Q: What chemical problem does this site pose?

A: The target, a DUF6197 family protein from Streptomyces, presents a largely helical surface where leucines and methionines lie among charged side chains. A binder has to cover the greasy parts while accommodating those charges. All structures and outcomes here come from computation, with no measurement to confirm them.

Q: We begin with these sequences, the binder being a 63-residue minibinder.

Target: MTTVTAFRTFTEADTAAAVQIAVAEARFWQGPSGELATGEQVARHLDATLTVLSGRGWARVHGDPDPEPPVVDEAMSTKGLLLCLLRWVRDMARDSGPLTLMIAMMRAQDAAGDSDTSSVGGRVMDALLRARTGALYVSHTAWAEKQGRTFDEVRDVLETAAAFARTHGPATTAGA

Starting binder: MTLYERVSEVTDFLEETEEPSDEQLLAVAEFIRNAIKELEKRKLKYFVYYYYGPDAAYYMFGR

The predicted pose of the binder on its target:
């Protein structure tokens, strides 16, 4: 029997196991800059990612290929040629459709985080997924793109990871 | 501004400029070249992030 409405897929045992994964890794909360990300900073990034996905829509996999380059005619004026190229580039730059988890994480980086919180946020999701499944390695990106994945499952991981980071991540600066 | 918005503005500018000067045409050409480079870098960053993770993407492309 399968229930869709009660998406509570992480148990207390799963969370405890994820904590053990995090403490076993000496640099778990350290981003590529070498700086520690606080639990709150990581959680804010994960919350922002969910906001991005909720607003734009979620796609399991990245969508259409790039548009083909325009067919140009040597009889075109310089202005005409440049307009053709601009319209082609504009089509490639168009950004209006639903996003994968990975791209939403990167977009949230600009609004609510940085490379460190992106890296650590991904690592938190990986640890939770490893804890729940027992797998040695899980990539949240590959996990989210697996056939059959639903947005409810992606939301559950993001929310659980944000709560995990707030609870178990490094504290914010004292006395602030 | 997003790249899409910047490209849209330059497209509108060129459409509305009946006889652009050589200087204006060169500026648009350089803008196009830089926009294509930005798009190619973005695609490569997404590829590296997906296959090798966000740390690798940071080390190759910066923030």
């Amino acid at each position: 029997m399968t229930t869709v409405t009660a998406f509570r897929t992480f148990t207390e045992a799963d969370t405890a196991a994820a904590v053990q994964i995090a403490v076993a890794e000496a640099r778990f909360w350290q981003g590529p800059s070498g700086e520690l990300a606080t639990g709150e900073q990581v959680a804010r990034h994960l919350d922002a990612t969910l906001t991005v996905l909720s607003g734009r829509g979620w796609a399991r996999v990245h969508g259409d290929p790039d548009p083909e380059p325009p067919v140009v005619d040597e009889a075109m004026s310089t202005k005409g040629l440049l307009l053709c190229l601009l319209r082609w580039v504009r089509d490639m730059a168009r950004d209006s459709g639903p996003l994968t988890l990975m791209i939403a994480m990167m977009r949230a980086q600009d609004a609510a985080g940085d490379s460190d919180t992106s890296s650590v946020g991904g690592r938190v999701m990986d640890a939770l997924l490893r804890a729940r499944t027992g797998a040695l390695y899980v990539s949240h990106t590959a996990w989210a793109e697996k056939q059959g994945r639903t947005f409810d499952e992606v939301r559950d991981v993001l929310e659980t990871a944000a709560a995990f980071a707030r609870t178990h991540g490094p504290a914010t600066t004292a006395g602030a | 501004m997003t790249l899409y918005e910047r490209v849209s503005e330059v497209t509108d500018f060129l459409e509305e400029t009946e006889e652009p000067s050589d200087e204006q045409l060169l500026a648009v050409a350089e803008f196009i070249r830089n926009a294509i480079k930005e798009l190619e870098k973005r695609k490569l960053k997404y590829f590296v992030y997906y296959y090798y993770g966000p740390d690798a993407a940071y080390y190759m492309f910066g923030r």

Substituted residues are always the binder's, and the partners they touch are the target's. What does the first round, Val28Ile + Tyr46Phe + Tyr58Gln, do?

A: In helix 2, Val28 touches Leu82 and Leu86, and Tyr46 lies against Met102, Ile103 and Met106. Tyr58, in helix 3, covers target Pro32, Ser33 and Ser115. The set ranks lower than the start. Ile28 keeps its partners, but Phe46 retains only Met106, and Gln58 hydrogen-bonds to Ser115 while leaving Ser33. Thinner packing may be the cost.

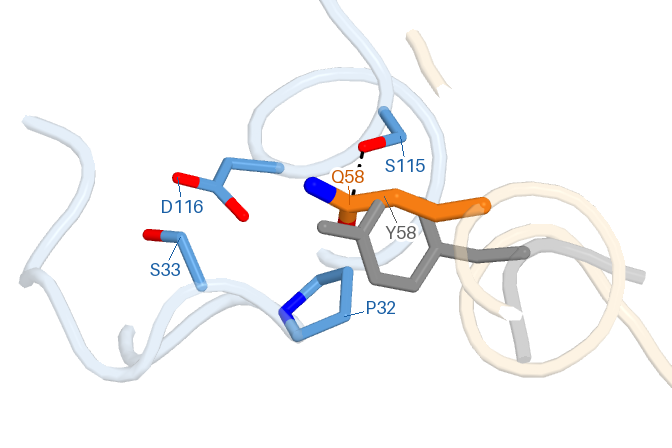
Tyr58Gln near Pro32, Ser33 and Ser115, with the old side chain gray, the new one orange and target residues blue. The close-ups each come from a single predicted structure, whose polar contacts are dashed; the text follows the consensus of the predictions, so the two can differ.

Q: What about Leu14Glu + Tyr49Lys?

A: Leu14, in helix 1, nestles among Lys79, Leu82, Leu83 and Leu86. Tyr49, in helix 2, touches Met102 and Met106 and hydrogen-bonds to Ser118. The calculation disfavors the pair. Glu14 packs only against Leu83, and Lys49 gives up Met102 and Ser118 while bonding to Gln109. Charges probably suit these greasy patches poorly.

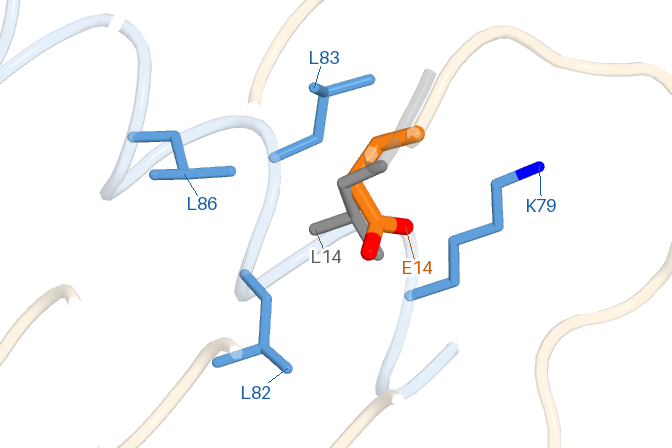
Leu14Glu beside Lys79, Leu82, Leu83 and Leu86.

Q: And Glu18Asn + Leu39Pro + Tyr58His?

A: Glu18, in a loop, grazes Lys79, Leu39 in helix 2 meets Met92 and Ala93, and Tyr58 covers its Pro32 patch. This design is inferior by the score. His58 keeps the tyrosine's partners and bonds to Ser115, while Pro39 loses Ala93. Proline may also strain the helix.

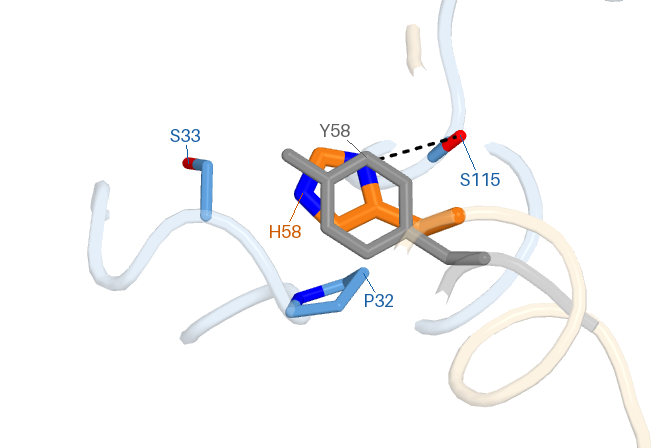
Tyr58His beside Pro32, Ser33 and Ser115.

Q: How does Glu15Asp + Val28Thr + Leu39Phe fare?

A: Glu15 touches Leu83 and forms a salt bridge with Arg87; Val28 and Leu39 have the nonpolar partners already described. The ranking is essentially unchanged. Asp15 preserves the bridge and Thr28 still meets both leucines, which may explain the tolerance, although Phe39 loses Ala93.

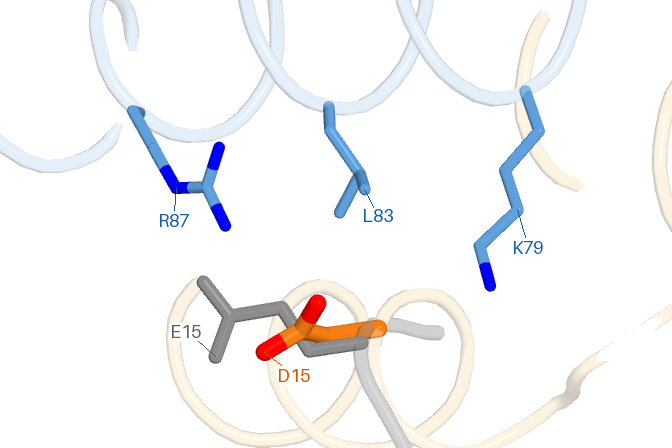
Glu15Asp beside Lys79, Leu83 and Arg87.

Q: What happens with Val7Trp + Leu14Val + Phe31Glu?

A: Val7 contacts Leu86, Val89 and Arg90, while Leu14 and Phe31 both reach Leu86. The calculation is about indifferent. Trp7 trades Leu86 for Ala93, Val14 loses only Leu82, and Glu31 has no lasting partner. New contacts from binder Ala35 and Leu39 to target Val89 may compensate.

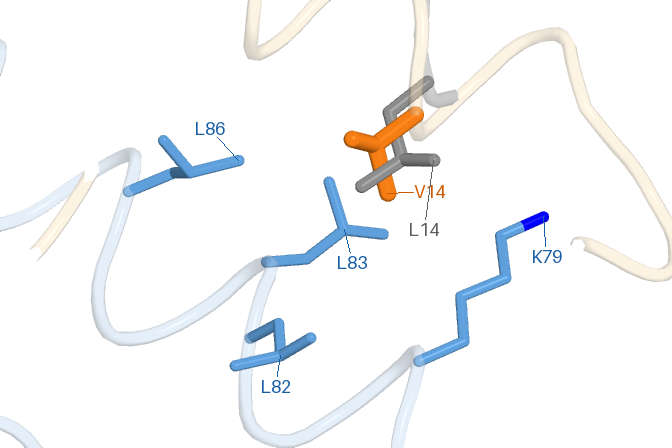
Leu14Val beside Lys79, Leu82, Leu83 and Leu86.

Q: And Glu18Lys + Tyr50His?

A: Glu18 lies at the fringe of Lys79, and Tyr50, in helix 2, rests against Met102 and Thr141. The pair ranks about level. Lys18 stays peripheral, and His50 keeps both partners and adds a hydrogen bond to Glu145, without evident benefit.

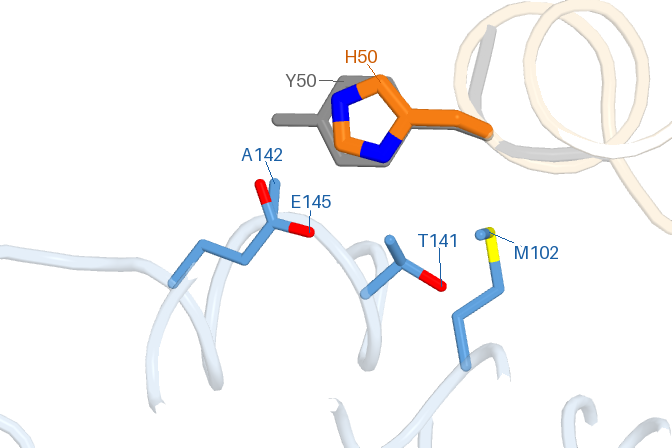
Tyr50His beside Met102, Thr141 and Glu145.

Q: What comes of Leu14Ile + Tyr49Asp?

A: Leu14 sits in the leucine cluster, and Tyr49 spans Met102 and Met106. The change is computed to be unfavorable. Ile14 loses Leu82 and Leu86, and Asp49 keeps only Met102. Since valine at 14 is tolerated in another combination, losing Tyr49 is a plausible cause, though not an isolated one.

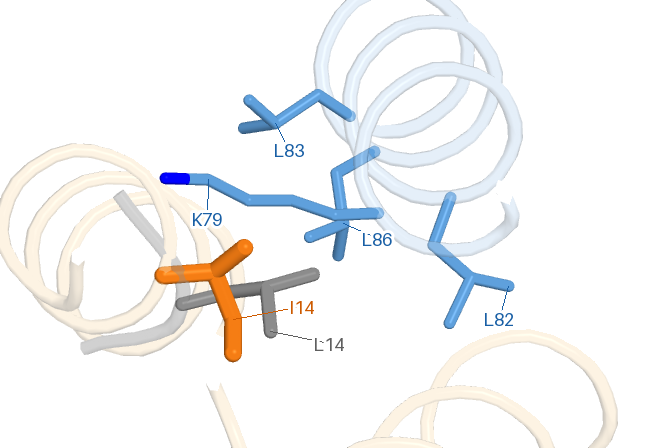
Leu14Ile beside Lys79, Leu82, Leu83 and Leu86.

Q: What about Tyr4Phe + Lys43Asn?

A: Tyr4, in helix 1, lies along Arg90, Ala93 and Arg94, hydrogen-bonding to the last. Lys43, in helix 2, pairs with Asp66. The result ranks lower. Phe4 keeps the packing but cannot make that bond, Asn43 loses the salt bridge, and binder Asp55 parts from Arg123. Any of these polar losses could matter.

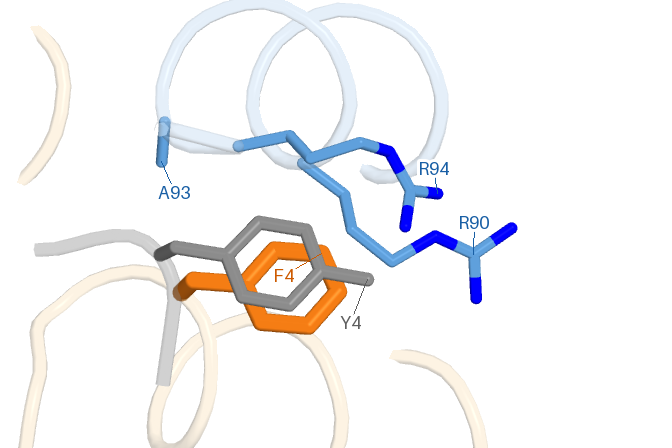
Tyr4Phe beside Arg90, Ala93 and Arg94.

Q: And Ala56Phe + Ala57Tyr + Gly62Tyr?

A: Neither helix 3 alanine has a regular partner, and Gly62, in the tail, only brushes Ser115. The score hardly moves. Tyr57 reaches Met106 while binder Lys45 leaves it, Tyr62 skims Gln109, and Phe56 finds nothing. The added bulk seems to cover little new surface.

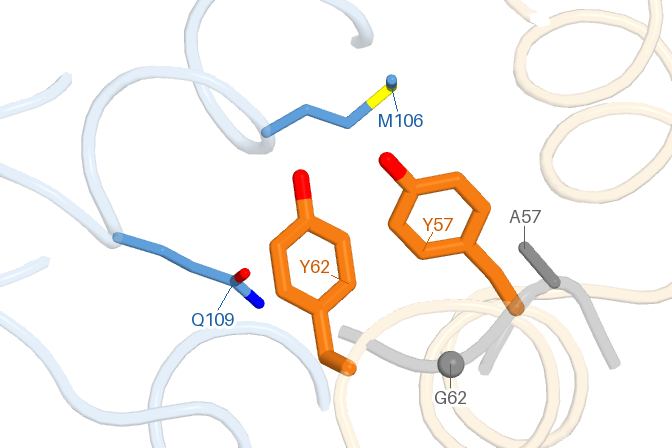
Gly62Tyr and Ala57Tyr near Met106 and Gln109.

Q: How does Arg33Ile + Tyr50Arg do?

A: Binder Arg33, in helix 2, makes no consistent target contact, while Tyr50 touches Met102 and Thr141. The calculation favors this pair, which becomes the running best. Arg50 exchanges that packing for a salt bridge with Glu145, and Ile33 remains unengaged. Charge pairing is the likely gain, though Ile33 could contribute indirectly.

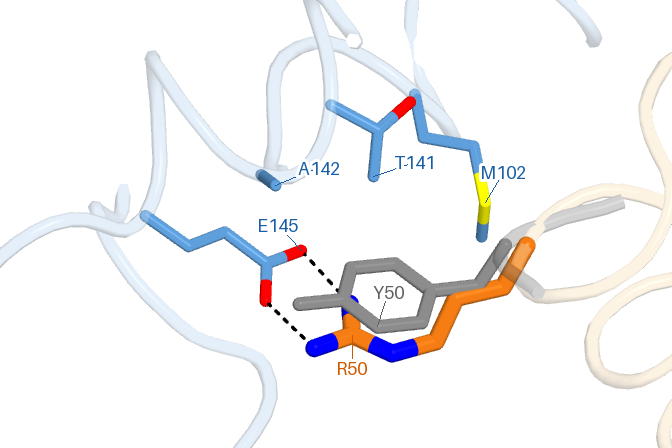
Tyr50Arg beside Met102, Thr141 and Glu145.

Q: On that background, what about Tyr4Phe + Leu25Val + Phe31Trp?

A: Tyr4 bonds to Arg94, Leu25 touches Thr78, Lys79 and Leu82, and Phe31 meets Leu86. The design ties, roughly, with the running best. Phe4 again lacks the hydrogen bond, Val25 loses Lys79, and Trp31 keeps Leu86. The Tyr4 hydroxyl looks dispensable here, which shifts suspicion for the earlier decline toward Lys43Asn.

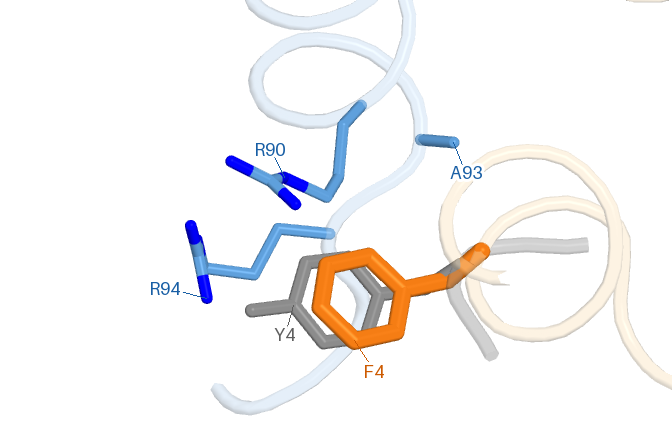
Tyr4Phe near Arg90, Ala93 and Arg94.

Q: And Phe31Tyr + Tyr58Arg?

A: Phe31 leans on Leu86, and Tyr58 on target Pro32, Ser33 and Ser115. The calculation disfavors them together. Tyr31 hardly reaches Leu86, and Arg58 holds only Ser115. Binder Tyr59 also loses Pro32, and Asp55 loses Arg123. Tyrosine at 58 may help seat helix 3.

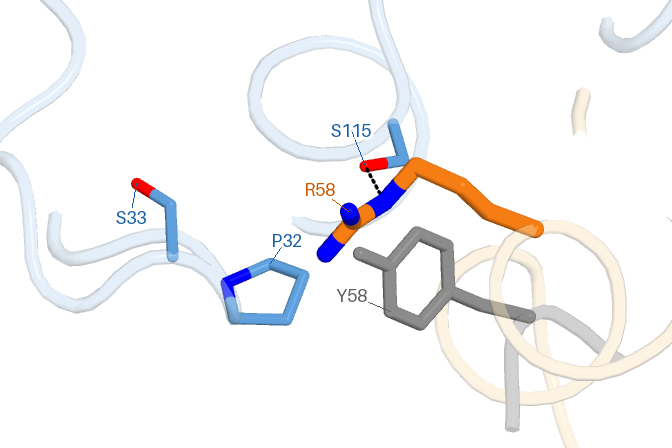
Tyr58Arg beside Pro32, Ser33 and Ser115.

Q: What does Leu39Ile + Tyr46Ser do?

A: Leu39 contacts Met92 and Ala93, and Tyr46 covers Met102, Ile103 and Met106. The outcome is computed to be about neutral. Ile39 keeps both partners, while Ser46 only skims its patch. The ring at 46 apparently contributes less than its contacts suggest.

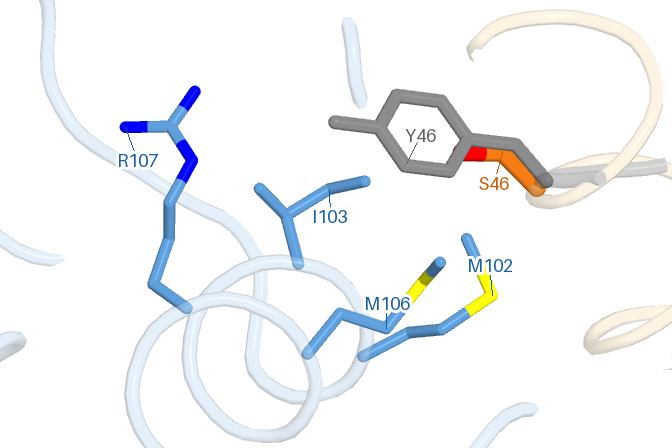
Tyr46Ser beside Met102, Ile103 and Met106.

Q: What about Pro20Val + Leu39Phe + Lys43Ser?

A: Pro20, in a loop, rests against Lys79, Leu39 against Met92 and Ala93, and Lys43 pairs with Asp66. By the score, this set is inferior. Val20 loosens from Lys79, Phe39 loses Ala93, and Ser43 has no partner. Phe39 is tolerated in an earlier round, so the lost bridge or proline seems likelier to be responsible.

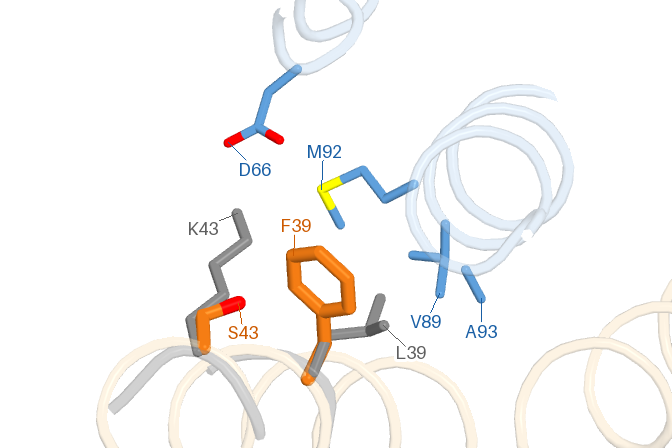
Leu39Phe and Lys43Ser near Asp66, Met92 and Ala93.

Q: And Met1Pro + Tyr46Ile + Arg63Gln?

A: Met1 has no regular partner, Tyr46 covers Met102, Ile103 and Met106, and the terminal Arg63 makes a backbone hydrogen bond with Ser115. The trio ranks higher and is carried forward. Pro1 stays unengaged, Ile46 loses Met102, Gln63 only grazes Gln109 and Ser115, and binder Asp55 loses its bridge. These contacts do not explain the gain.

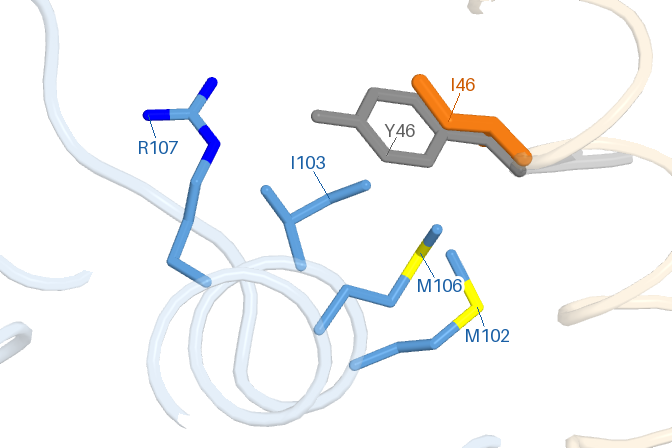
Tyr46Ile beside Met102, Ile103 and Met106.

Q: From there, how does Leu39Ile + Ile46Ser + Ala57Val fare?

A: Leu39 meets Met92 and Ala93, Ile46 meets Ile103 and Met106, and Ala57 has no stable contact. The change is computed to be favorable, giving a new running best. Ile39 keeps its partners, Ser46 touches only lightly, and Val57 stays unengaged. Elsewhere, binder Tyr49 gains packing and a hydrogen bond with His140, and Asp55 regains Arg123. The benefit may be indirect. Ile39 with Ser46 is neutral on the earlier background, so context or Val57 may matter.

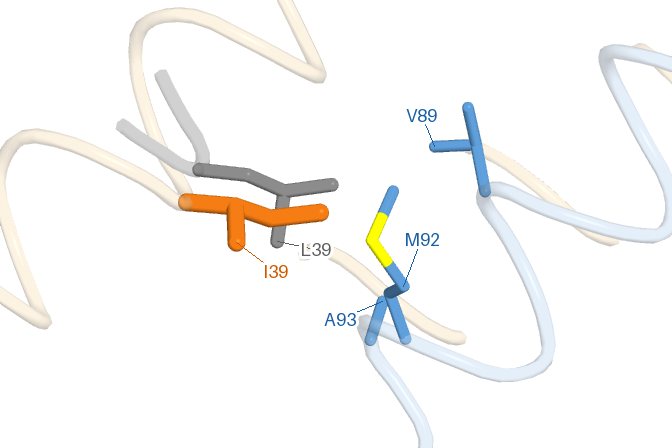
Leu39Ile beside Val89, Met92 and Ala93.

Q: What about Val7Phe + Glu15Tyr + Ser46Asp?

A: Val7 touches Leu86, Val89 and Arg90, Glu15 pairs with Arg87, and Ser46 skims the Ile103 patch. This ranks far lower. Phe7 keeps its partners and Asp46 gains a bridge to Arg107, but Tyr15 forfeits Arg87, and binder Tyr4 loses Ala93 and Arg94. Weaker anchoring of helix 1 is a plausible cause. Bulk at 7 alone is unconvincing, given the earlier tolerance of tryptophan.

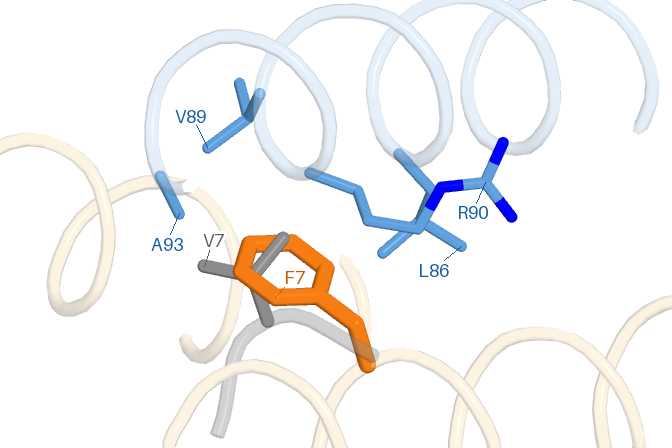
Val7Phe beside Leu86, Val89 and Arg90.

Q: And Val7Leu + Ala29Ile + Ile32Leu?

A: Val7 has those same partners, Ala29 grazes Leu82, and binder Ile32 touches Leu82, Leu85 and Leu86. The calculation shows no real preference. Leu7 leaves Leu86, Leu32 trades Leu82 for Val89, and Ile29 takes up Leu82. Nonpolar coverage seems merely redistributed.

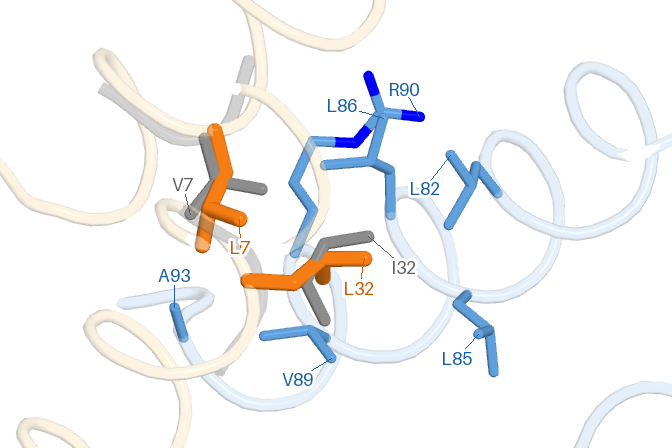
Ile32Leu and Val7Leu near Leu82, Leu85, Leu86, Val89 and Arg90.

Q: What happens with Leu3Tyr + Ile39His?

A: Leu3 touches Ala93, and Ile39 touches Met92 and Ala93. The pair is disfavored by the calculation. Tyr3 keeps its contact, while His39 leaves Ala93 and hydrogen-bonds to Asp66. Binder Glu40 now lies close to Asp66, and repulsion between these acids may outweigh the new bond.

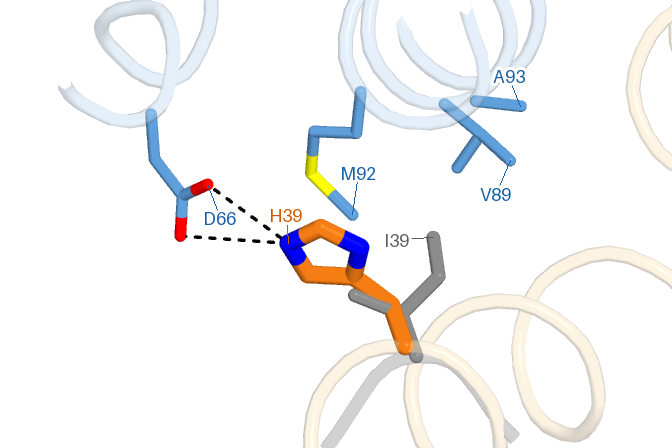
Ile39His beside Asp66, Met92 and Ala93.

Q: Which design is best overall?

A: The one carrying Met1Pro + Arg33Ile + Leu39Ile + Tyr46Ser + Tyr50Arg + Ala57Val + Arg63Gln. It ranks far higher than the start, with a confidently predicted interface in which Arg50 touches Met102 and Thr141 as well as pairing with Glu145.

Final binder: PTLYERVSEVTDFLEETEEPSDEQLLAVAEFIINAIKEIEKRKLKSFVYRYYGPDAVYYMFGQ

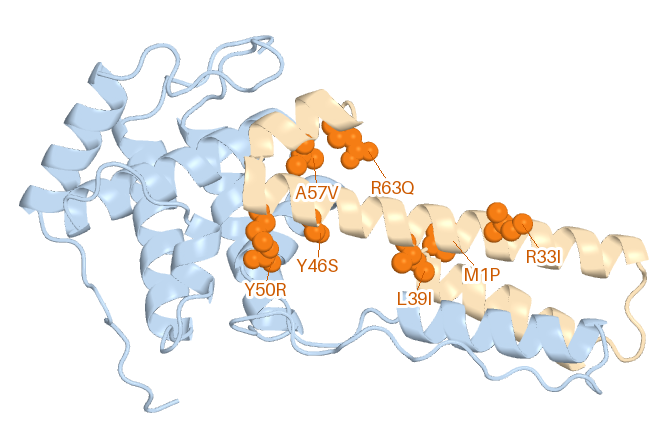
The final complex, with the target pale blue, the binder pale orange and side chains that differ from the start as orange spheres.

Q: So what does this target want from a binder?

A: The predictions favor nonpolar coverage of the target helix running from Leu82 to Ala93, supplied by binder positions including 7, 14, 25, 28, 32 and 39, with some latitude in size. Around it they favor complementary charges: an acid at 15 for Arg87, lysine at 43 for Asp66 and arginine at 50 for Glu145. They also favor keeping Tyr49 against the target's methionines and Tyr58 against its Pro32, while position 46 can be small.

Lower-ranking designs suggest avoiding charges at 14 and 49, proline or histidine at 39, replacements for Tyr58, and loss of the bridges at 15 and 43. Every round combines substitutions, so each of these single-position preferences remains an inference.